Minibinder variants against Cenarchaeum ThiS

The binder covered a mostly helical surface of the thiamine biosynthesis protein ThiS from an unclassified Cenarchaeum, where hydrophobic side chains lay among charged and polar ones.

Target sequence: MIIIKLLGGAKKTFPQYTPDTSETTISKLLHNMVQNLPPNTPIPDTKNILVAVNGVDSSALDGRNTIIRDGDVVSIIPIIHGGSSGLWFDIPPYVVLVFCARADAINLDEMRQSYPTLRIQAINPHYVLSESHLRRILEISITAEKNKDILSNNLEIDIIQRLAGTTQISSAIQTAGAPTNDTCLVISLGESRELRQLLCNVQCSTMKFSGDVERLQQTFGFAQSHKRAGYNLEDILVECASILR

Starting minibinder, 94 residues: MKKEVKELKKKIYEVAENVSKEEGEKLLKVLGLKKGFKEITKKNVDEKFDELKNSFGYEEAFVFRPLRKAFGLSYADTMNTVIKKIKENFKKAL

Modelled complex:
Amino acid sequence: MIIIKLLGGAKKTFPQYTPDTSETTISKLLHNMVQNLPPNTPIPDTKNILVAVNGVDSSALDGRNTIIRDGDVVSIIPIIHGGSSGLWFDIPPYVVLVFCARADAINLDEMRQSYPTLRIQAINPHYVLSESHLRRILEISITAEKNKDILSNNLEIDIIQRLAGTTQISSAIQTAGAPTNDTCLVISLGESRELRQLLCNVQCSTMKFSGDVERLQQTFGFAQSHKRAGYNLEDILVECASILR
Amino acid sequence: MKKEVKELKKKIYEVAENVSKEEGEKLLKVLGLKKGFKEITKKNVDEKFDELKNSFGYEEAFVFRPLRKAFGLSYADTMNTVIKKIKENFKKAL
């Protein structure tokens, strides 16, 4: 039996589907899934769907012509804004993938070992206000790396230091590191091909920002005084990260 | 005074006017642009920018936002980059 896993926004698009065949192709599978949509369902753009076979991105196989056989596990993963399993953007020289996952469903050391060319960090989502906040912090860290001016020896550590507002690595991890037994925000930087492979092999959840204004104001200790200067909280956090030394 | 130095000083005065009074006065004091403080020269420029690097904490972070704008930099440029850019402009002009 072919097993179909619907990940992230794919659960909202497609009904559960169990193919009756012992062998098919990804192209035929997607066609049948579209044919099985309820009558009033908008037809999805299948170009924006990552399909993995047994954890391998099908683009690394035969693409849509990849043969799926009895016992295979096929994952359907949206990869574009507005229902995707993660957030994708470019900050050269990196492609960035950000996704939510339960902290107990991932192992950061194993991920780093499996993907040694990727830079991977897990963050407490309460320390990220929005996509804009995160992008601006990442731009600071990546620019600092380019200029050999990062706070530590590792880009992934520099990121958490700037989010936490401290150069003390243990304090940064204590403050803004992934919580136990809760959702974390995983930030992954590298080449698109390897990021797609990573996404194929994680149990991601719906992308959501859950920044905690009160906690951030406490951590930085002076956010209220800066409100009188006409800066919003994101601007204050970004400035604090930019001047951290 | 060279025209280029005068233009750089004008940029710093404009930054000082667009931040809090405390931040602006501190910026001018450190860079020797306030009466009664040692004026910035080719001999002391490195010392003054080293002092600038160490003079502003989080409470005074907002001086760097208009400094970046005045010198064609952005929020992605760290304090070290901002200081380096401004220092190099002063060294060239002095």

Residues numbered below 100 here are the binder's, and higher ones are the target's. All structures and effects on binding were computed, not measured. Each variant was built on and compared with the template, meaning the best design so far.

The first variant combined F62L and F64Y in the binder's fourth helix. Phe62 had rested against the target's His226, Tyr231, Ile236 and Glu239, while Phe64 only grazed Glu239 and Ile243. Predicted affinity was lower than the template's. Tyr64 met Ile243, but Leu62 kept only His226 and Tyr231. The shorter leucine may have left a gap, though neither change was tried alone.

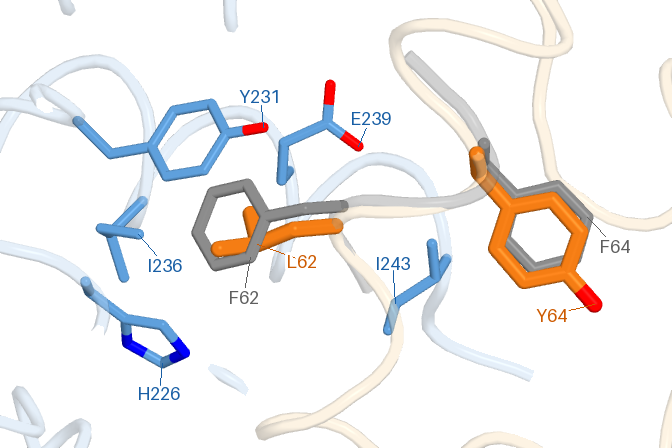
F62L and F64Y near His226, Tyr231, Ile236, Glu239 and Ile243, with old side chains gray, new ones orange and target residues blue. Here and below, any dashes link polar atoms that lie close in one sampled model; only those that persist from model to model count as bonds in the text.

F56Y and A76G altered two loop residues. Phe56 had hydrogen-bonded to Arg245 through its backbone, and Ala76 had touched Glu139. The pair was predicted to make a much poorer binder. No reliable complex emerged, so the contacts could not show which change was responsible.

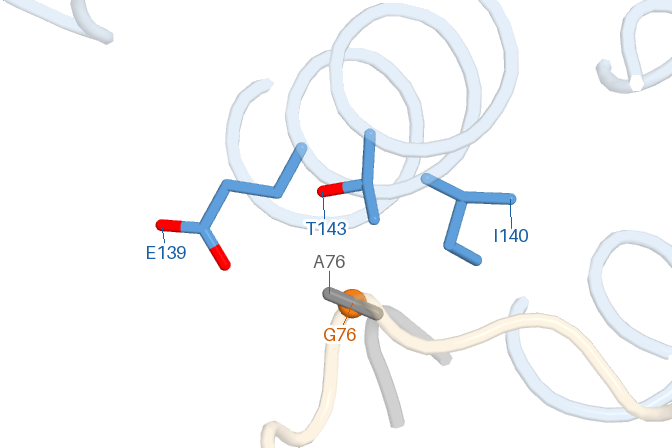
A76G beside the target's Glu139, Ile140 and Thr143.

A76L enlarged that same alanine next to Glu139. The expected effect on affinity was strongly detrimental. Leu76 reached Ile140 as well, but neighboring Tyr75 stopped lying against Glu139, and Tyr58 left Phe222. The extra bulk probably disturbed a closely fitted loop.

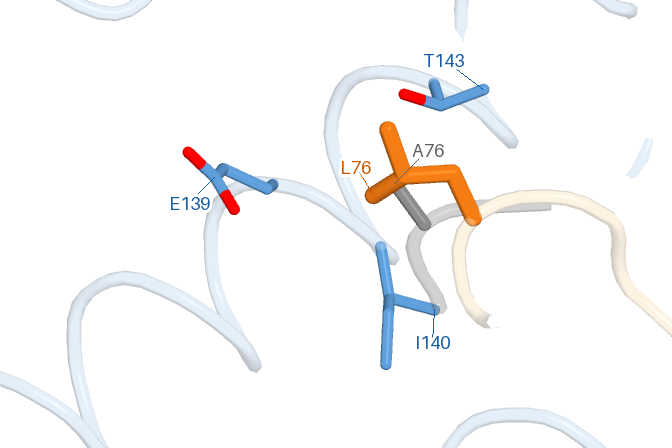
A76L with Glu139, Ile140 and Thr143 of the target.

F62W put a larger ring in place of the phenylalanine among His226, Tyr231, Ile236 and Glu239. Binding was expected to decrease. Trp62 picked up Arg228 and Cys240 but lost His226 and Ile236, suggesting that the rigid indole could not settle where the phenyl ring had.

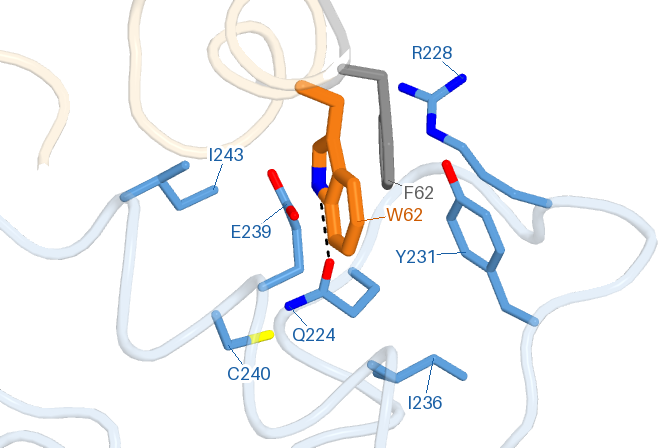
F62W near Arg228, Tyr231, Ile236, Glu239 and Cys240, with the old binder overlaid on the new pose.

Y75M came with T81A. Tyr75 had lain against Arg136, Glu139, Ile140 and Val238, hydrogen-bonding to Glu139 and, through its backbone, to Ser242. Thr81 only brushed Asn147. The model suggested that the pair severely hindered recognition, and it could not place the binder with confidence. Losing the tyrosine's ring and hydroxyl was the likelier cause, although T81A could have contributed.

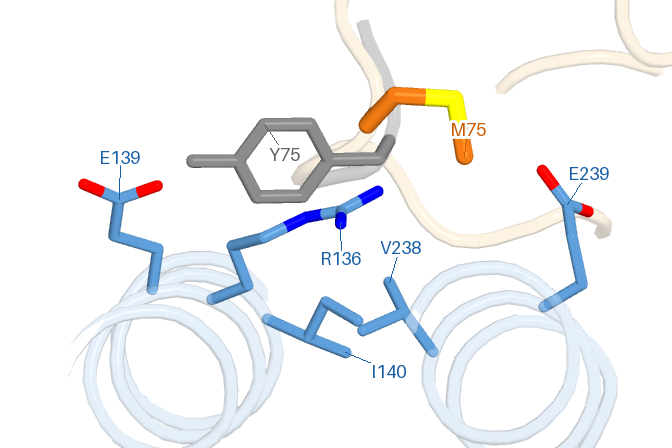
Y75M among the target's Arg136, Glu139, Ile140, Val238 and Glu239.

G57R added a long, positive side chain to a loop glycine that had marginal contact with Arg245. Affinity appeared lower in the prediction. Arg57 found no lasting partner, and the loop may have needed glycine's backbone freedom.

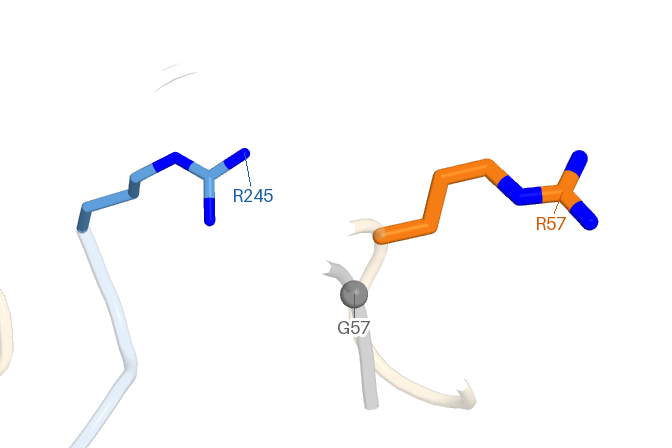
G57R near the target's Arg245.

F64W enlarged the ring that skimmed Glu239 and Ile243. It was predicted to leave binding about the same, and was not kept. Trp64 leaned on Ile243 and Tyr58 traded Phe222 for Phe220, while Ala61 lost Ile243 and Phe62 lost Glu239. Gains and losses may have cancelled.

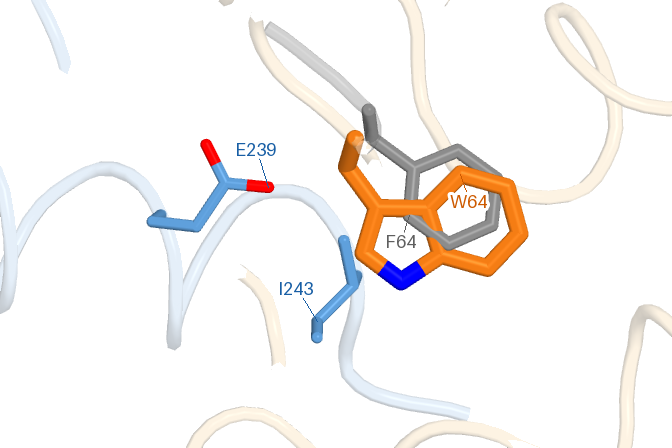
F64W beside the target's Glu239 and Ile243.

F62M placed a flexible, unbranched side chain at the site lined by His226, Tyr231, Ile236 and Glu239. The predicted effect on affinity was beneficial, and this variant became the template. Met62 contacted Tyr231, Asp235, Ile236 and Glu239, holding on to the isoleucine that both leucine and tryptophan had lost. A second part of the binder also engaged: the Ser20 backbone and Glu23 hydrogen-bonded to Tyr231, and Glu22 formed a salt bridge with Arg228. Methionine probably adapted to the site in a way that let this region close in, outweighing a few contacts lost elsewhere.

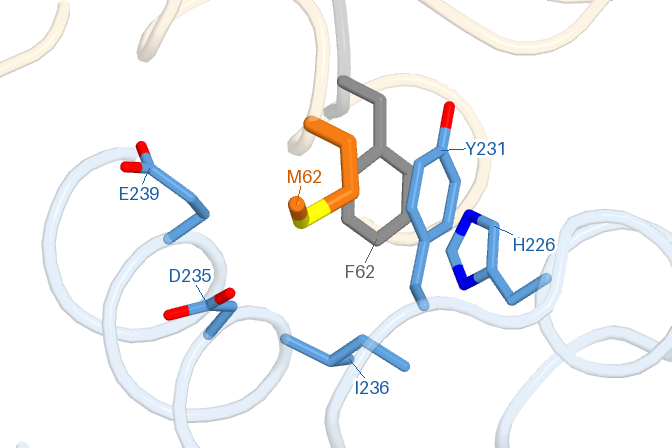
F62M among the target's His226, Tyr231, Asp235, Ile236 and Glu239.

V19F changed a loop valine that was only just in reach of Tyr231. Binding was expected to fall far below the template's. Phe19 made no stable contact, and the polar bonds from Ser20, Glu22 and Glu23 disappeared. The large ring seemed to have dislodged that whole segment.

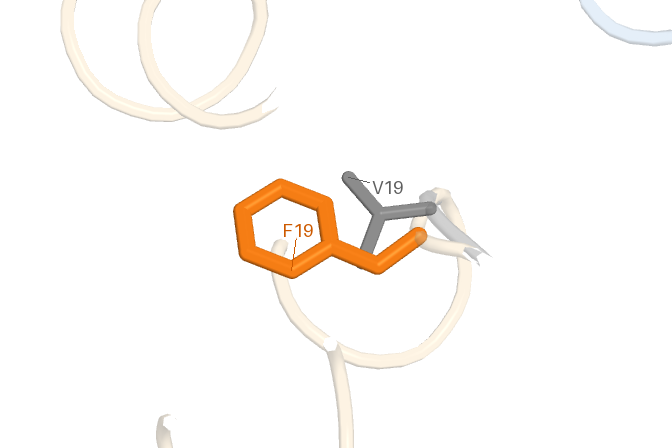
V19F with the old binder overlaid on the new pose and no target residue near enough to draw.

S20E was paired with F64P. Ser20 had supplied a backbone hydrogen bond to Tyr231, and Phe64 now rested on Ile243. According to the model, the pair greatly impaired recognition, leaving no dependable pose. Glutamate may have crowded the loop, and proline may have distorted the main binding helix, but their effects could not be separated.

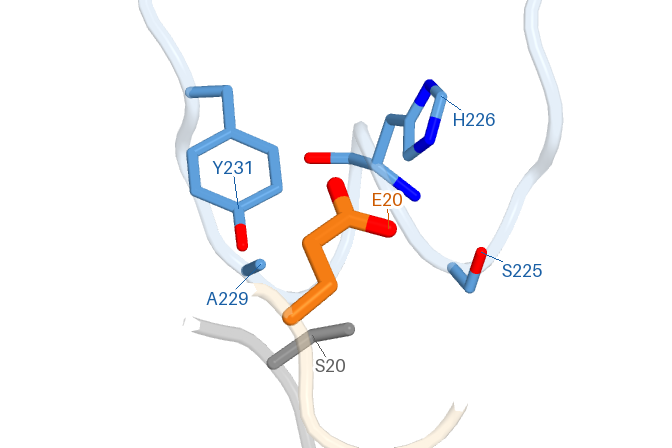
S20E near Ser225, His226, Ala229 and Tyr231, with the variant overlaid on the template's pose.

E22P replaced a glutamate in the second helix that touched Ser225 and paired with Arg228. Computed affinity was about level with the template's, and the change was not adopted. Pro22 kept Ser225 without the salt bridge. That bridge may have been worth little, or proline, which often suits the start of a helix, may have compensated.

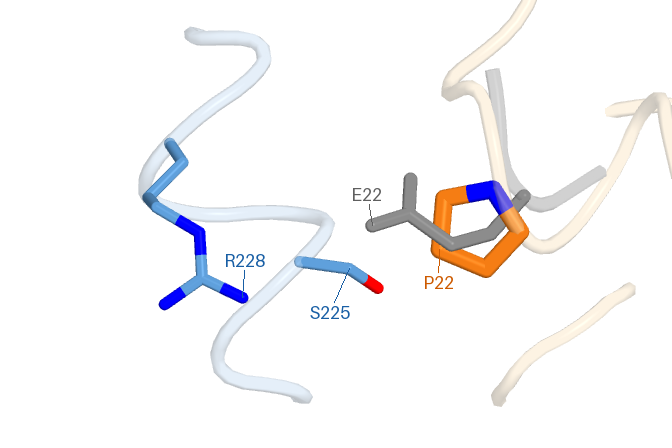
E22P beside the target's Ser225 and Arg228.

S20I put a branched, hydrophobic residue where the backbone bonded to Tyr231. It was predicted to make a far poorer binder, and no trustworthy complex was obtained. As with glutamate, a larger side chain may not have fitted this close approach to the target.

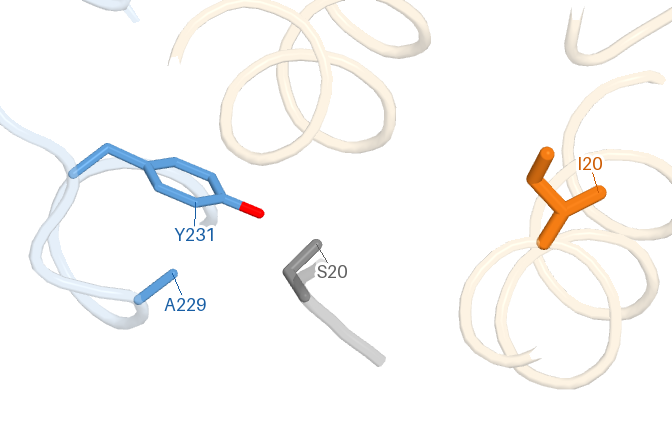
S20I near Ala229 and Tyr231, with the variant overlaid on the template's pose.

E23R reversed the charge of a residue that lay against Tyr231 and hydrogen-bonded to it. The modelled effect on affinity was very harmful. Arg23 held no steady contact, Ser20 and Glu22 lost their polar bonds, and the Glu59 backbone released His226. Arginine could not replace glutamate as a hydrogen-bond acceptor, and may also have been repelled by Arg228.

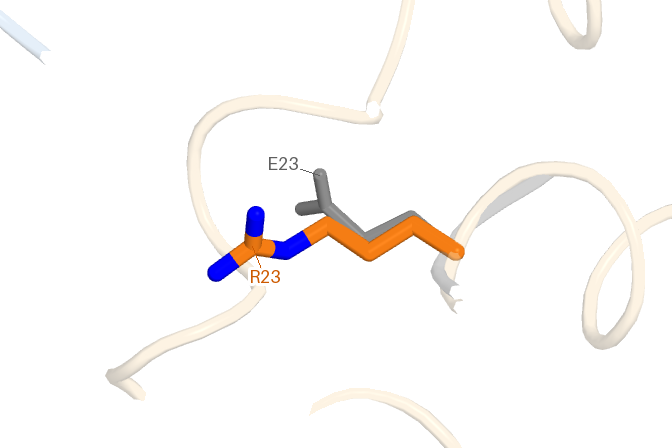
E23R with the old binder overlaid on the new pose and no target residue within drawing range.

R65K exchanged one positive residue for another where Arg65 formed a salt bridge with Asp235 and touched Glu239. Binding was expected to increase, and the change was carried forward. Lys65 made the same contacts, so they did not explain the gain.

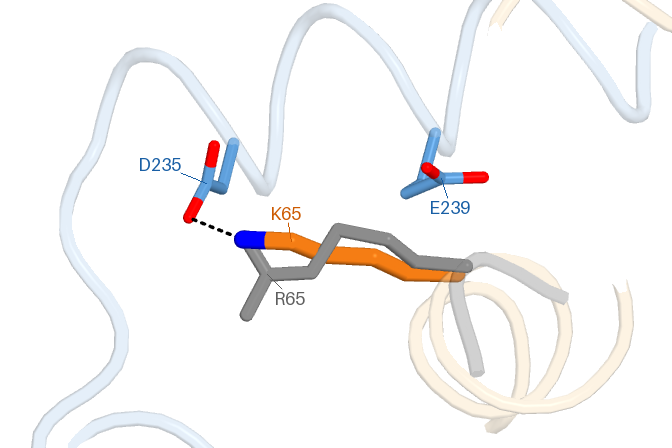
R65K with the target's Asp235 and Glu239.

K53W and Y58R were made together. The Lys53 backbone had bonded to Arg245, while Tyr58 had touched Phe220, Cys240 and Ile243 and hydrogen-bonded to the Gly165 backbone. The model suggested enhanced recognition, and both changes entered the template. Trp53 kept the backbone bond and also lay against Arg245. Arg58 gave up Ile243, stayed on Phe220 and Cys240, and bonded to the backbones of Gly165, Thr219 and Phe220. Arginine suits clustered carbonyl oxygens, and tryptophan makes a good surface for an arginine, so either change could have helped.

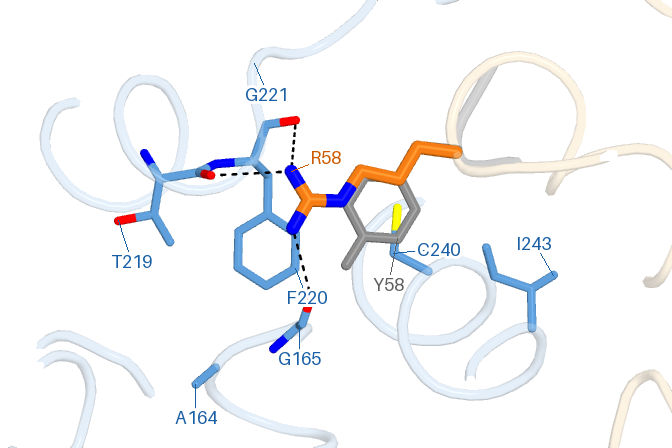
Y58R among the target's Gly165, Thr219, Phe220, Cys240 and Ile243.

R68W replaced an arginine that formed a salt bridge with Glu239 and a hydrogen bond with Ser242. Predicted affinity dropped sharply, and the binder's placement became uncertain. A bulky, neutral ring presumably could not serve this polar pair.

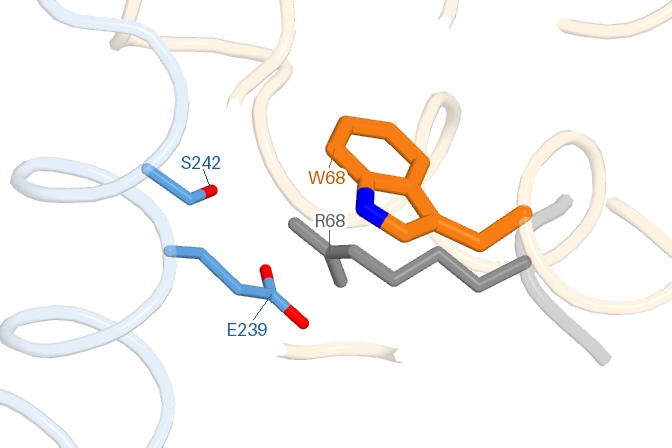
R68W beside the target's Glu239 and Ser242.

G57R was tried on the updated template, where Gly57 grazed Ile243. It was predicted to leave a much weaker binder. Arg57 also made only glancing contact with Ile243, while Ser20 lost Tyr231 and Glu22 lost Ser225 and Arg228. Strain in this loop may have altered how the rest of the binder sat.

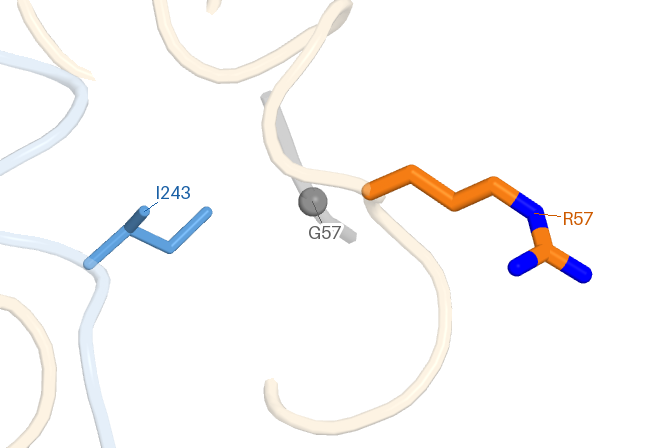
G57R near the target's Ile243.

E22L and G57A changed the glutamate that met Ser225 and Arg228 and the glycine beside Ile243. The expected effect on affinity was heavily detrimental. The binder shifted, with Ala57 meeting Ile243, Leu22 finding no stable partner, and Ser20 and Glu23 losing their hydrogen bonds. Since E22P had been tolerated and G57R had not, suspicion fell on losing the glycine, though leucine could also have been responsible.

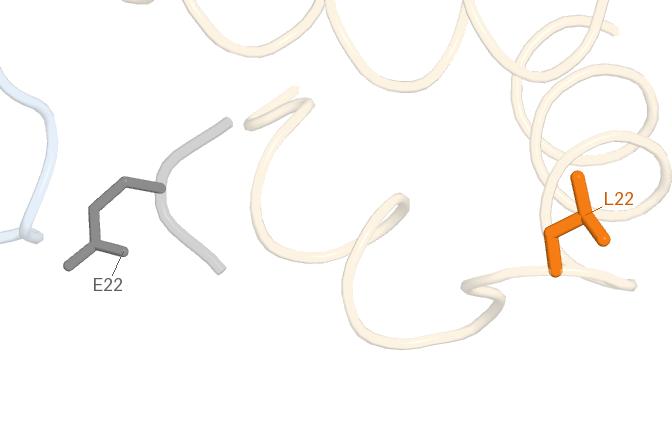
E22L with the old binder overlaid on the new pose and no target residue close enough to show.

The best design overall carried K53W, Y58R, F62M and R65K. It had a confidently modelled interface and was predicted to bind far better than the starting design.

Final sequence: MKKEVKELKKKIYEVAENVSKEEGEKLLKVLGLKKGFKEITKKNVDEKFDELWNSFGREEAMVFKPLRKAFGLSYADTMNTVIKKIKENFKKAL

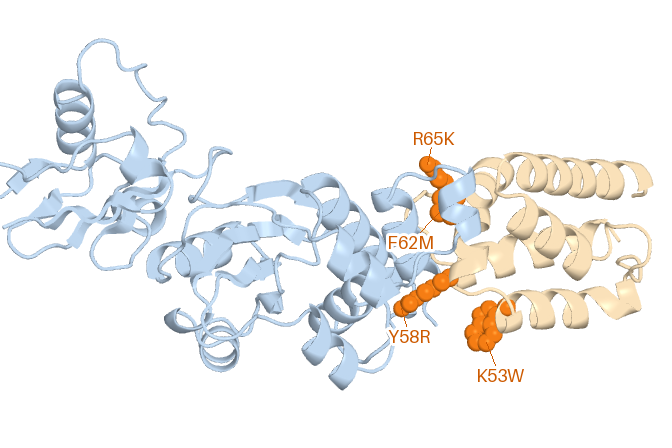
The final complex, with the target pale blue, the binder pale orange and side chains that differ from the start as orange spheres.

The predictions favored an interface centered on the binder's fourth helix. Position 62 did best with flexible, hydrophobic methionine reaching the target's Tyr231 and Ile236. Positive residues suited the acidic patch, with lysine at 65 for Asp235 and arginine at 68 for Glu239. Arg58, bonding to exposed target backbone, and Trp53, against Arg245, were favored as a pair. Position 64 accepted either phenylalanine or tryptophan over Ile243.

On one flank, the predictions favored small Ser20 and acidic Glu23 for hydrogen bonding to Tyr231, while position 22 tolerated proline. On the other, they favored keeping Tyr75 and small Ala76 against Glu139. Nearby, Thr78 and Asn80 bonded to Asp149 and Met79 to the Ser242 backbone, but these were never varied. The changes to avoid were added bulk at 19, 20 or 76, replacement of Gly57, a positive charge at 23, and tryptophan at 62 or 68.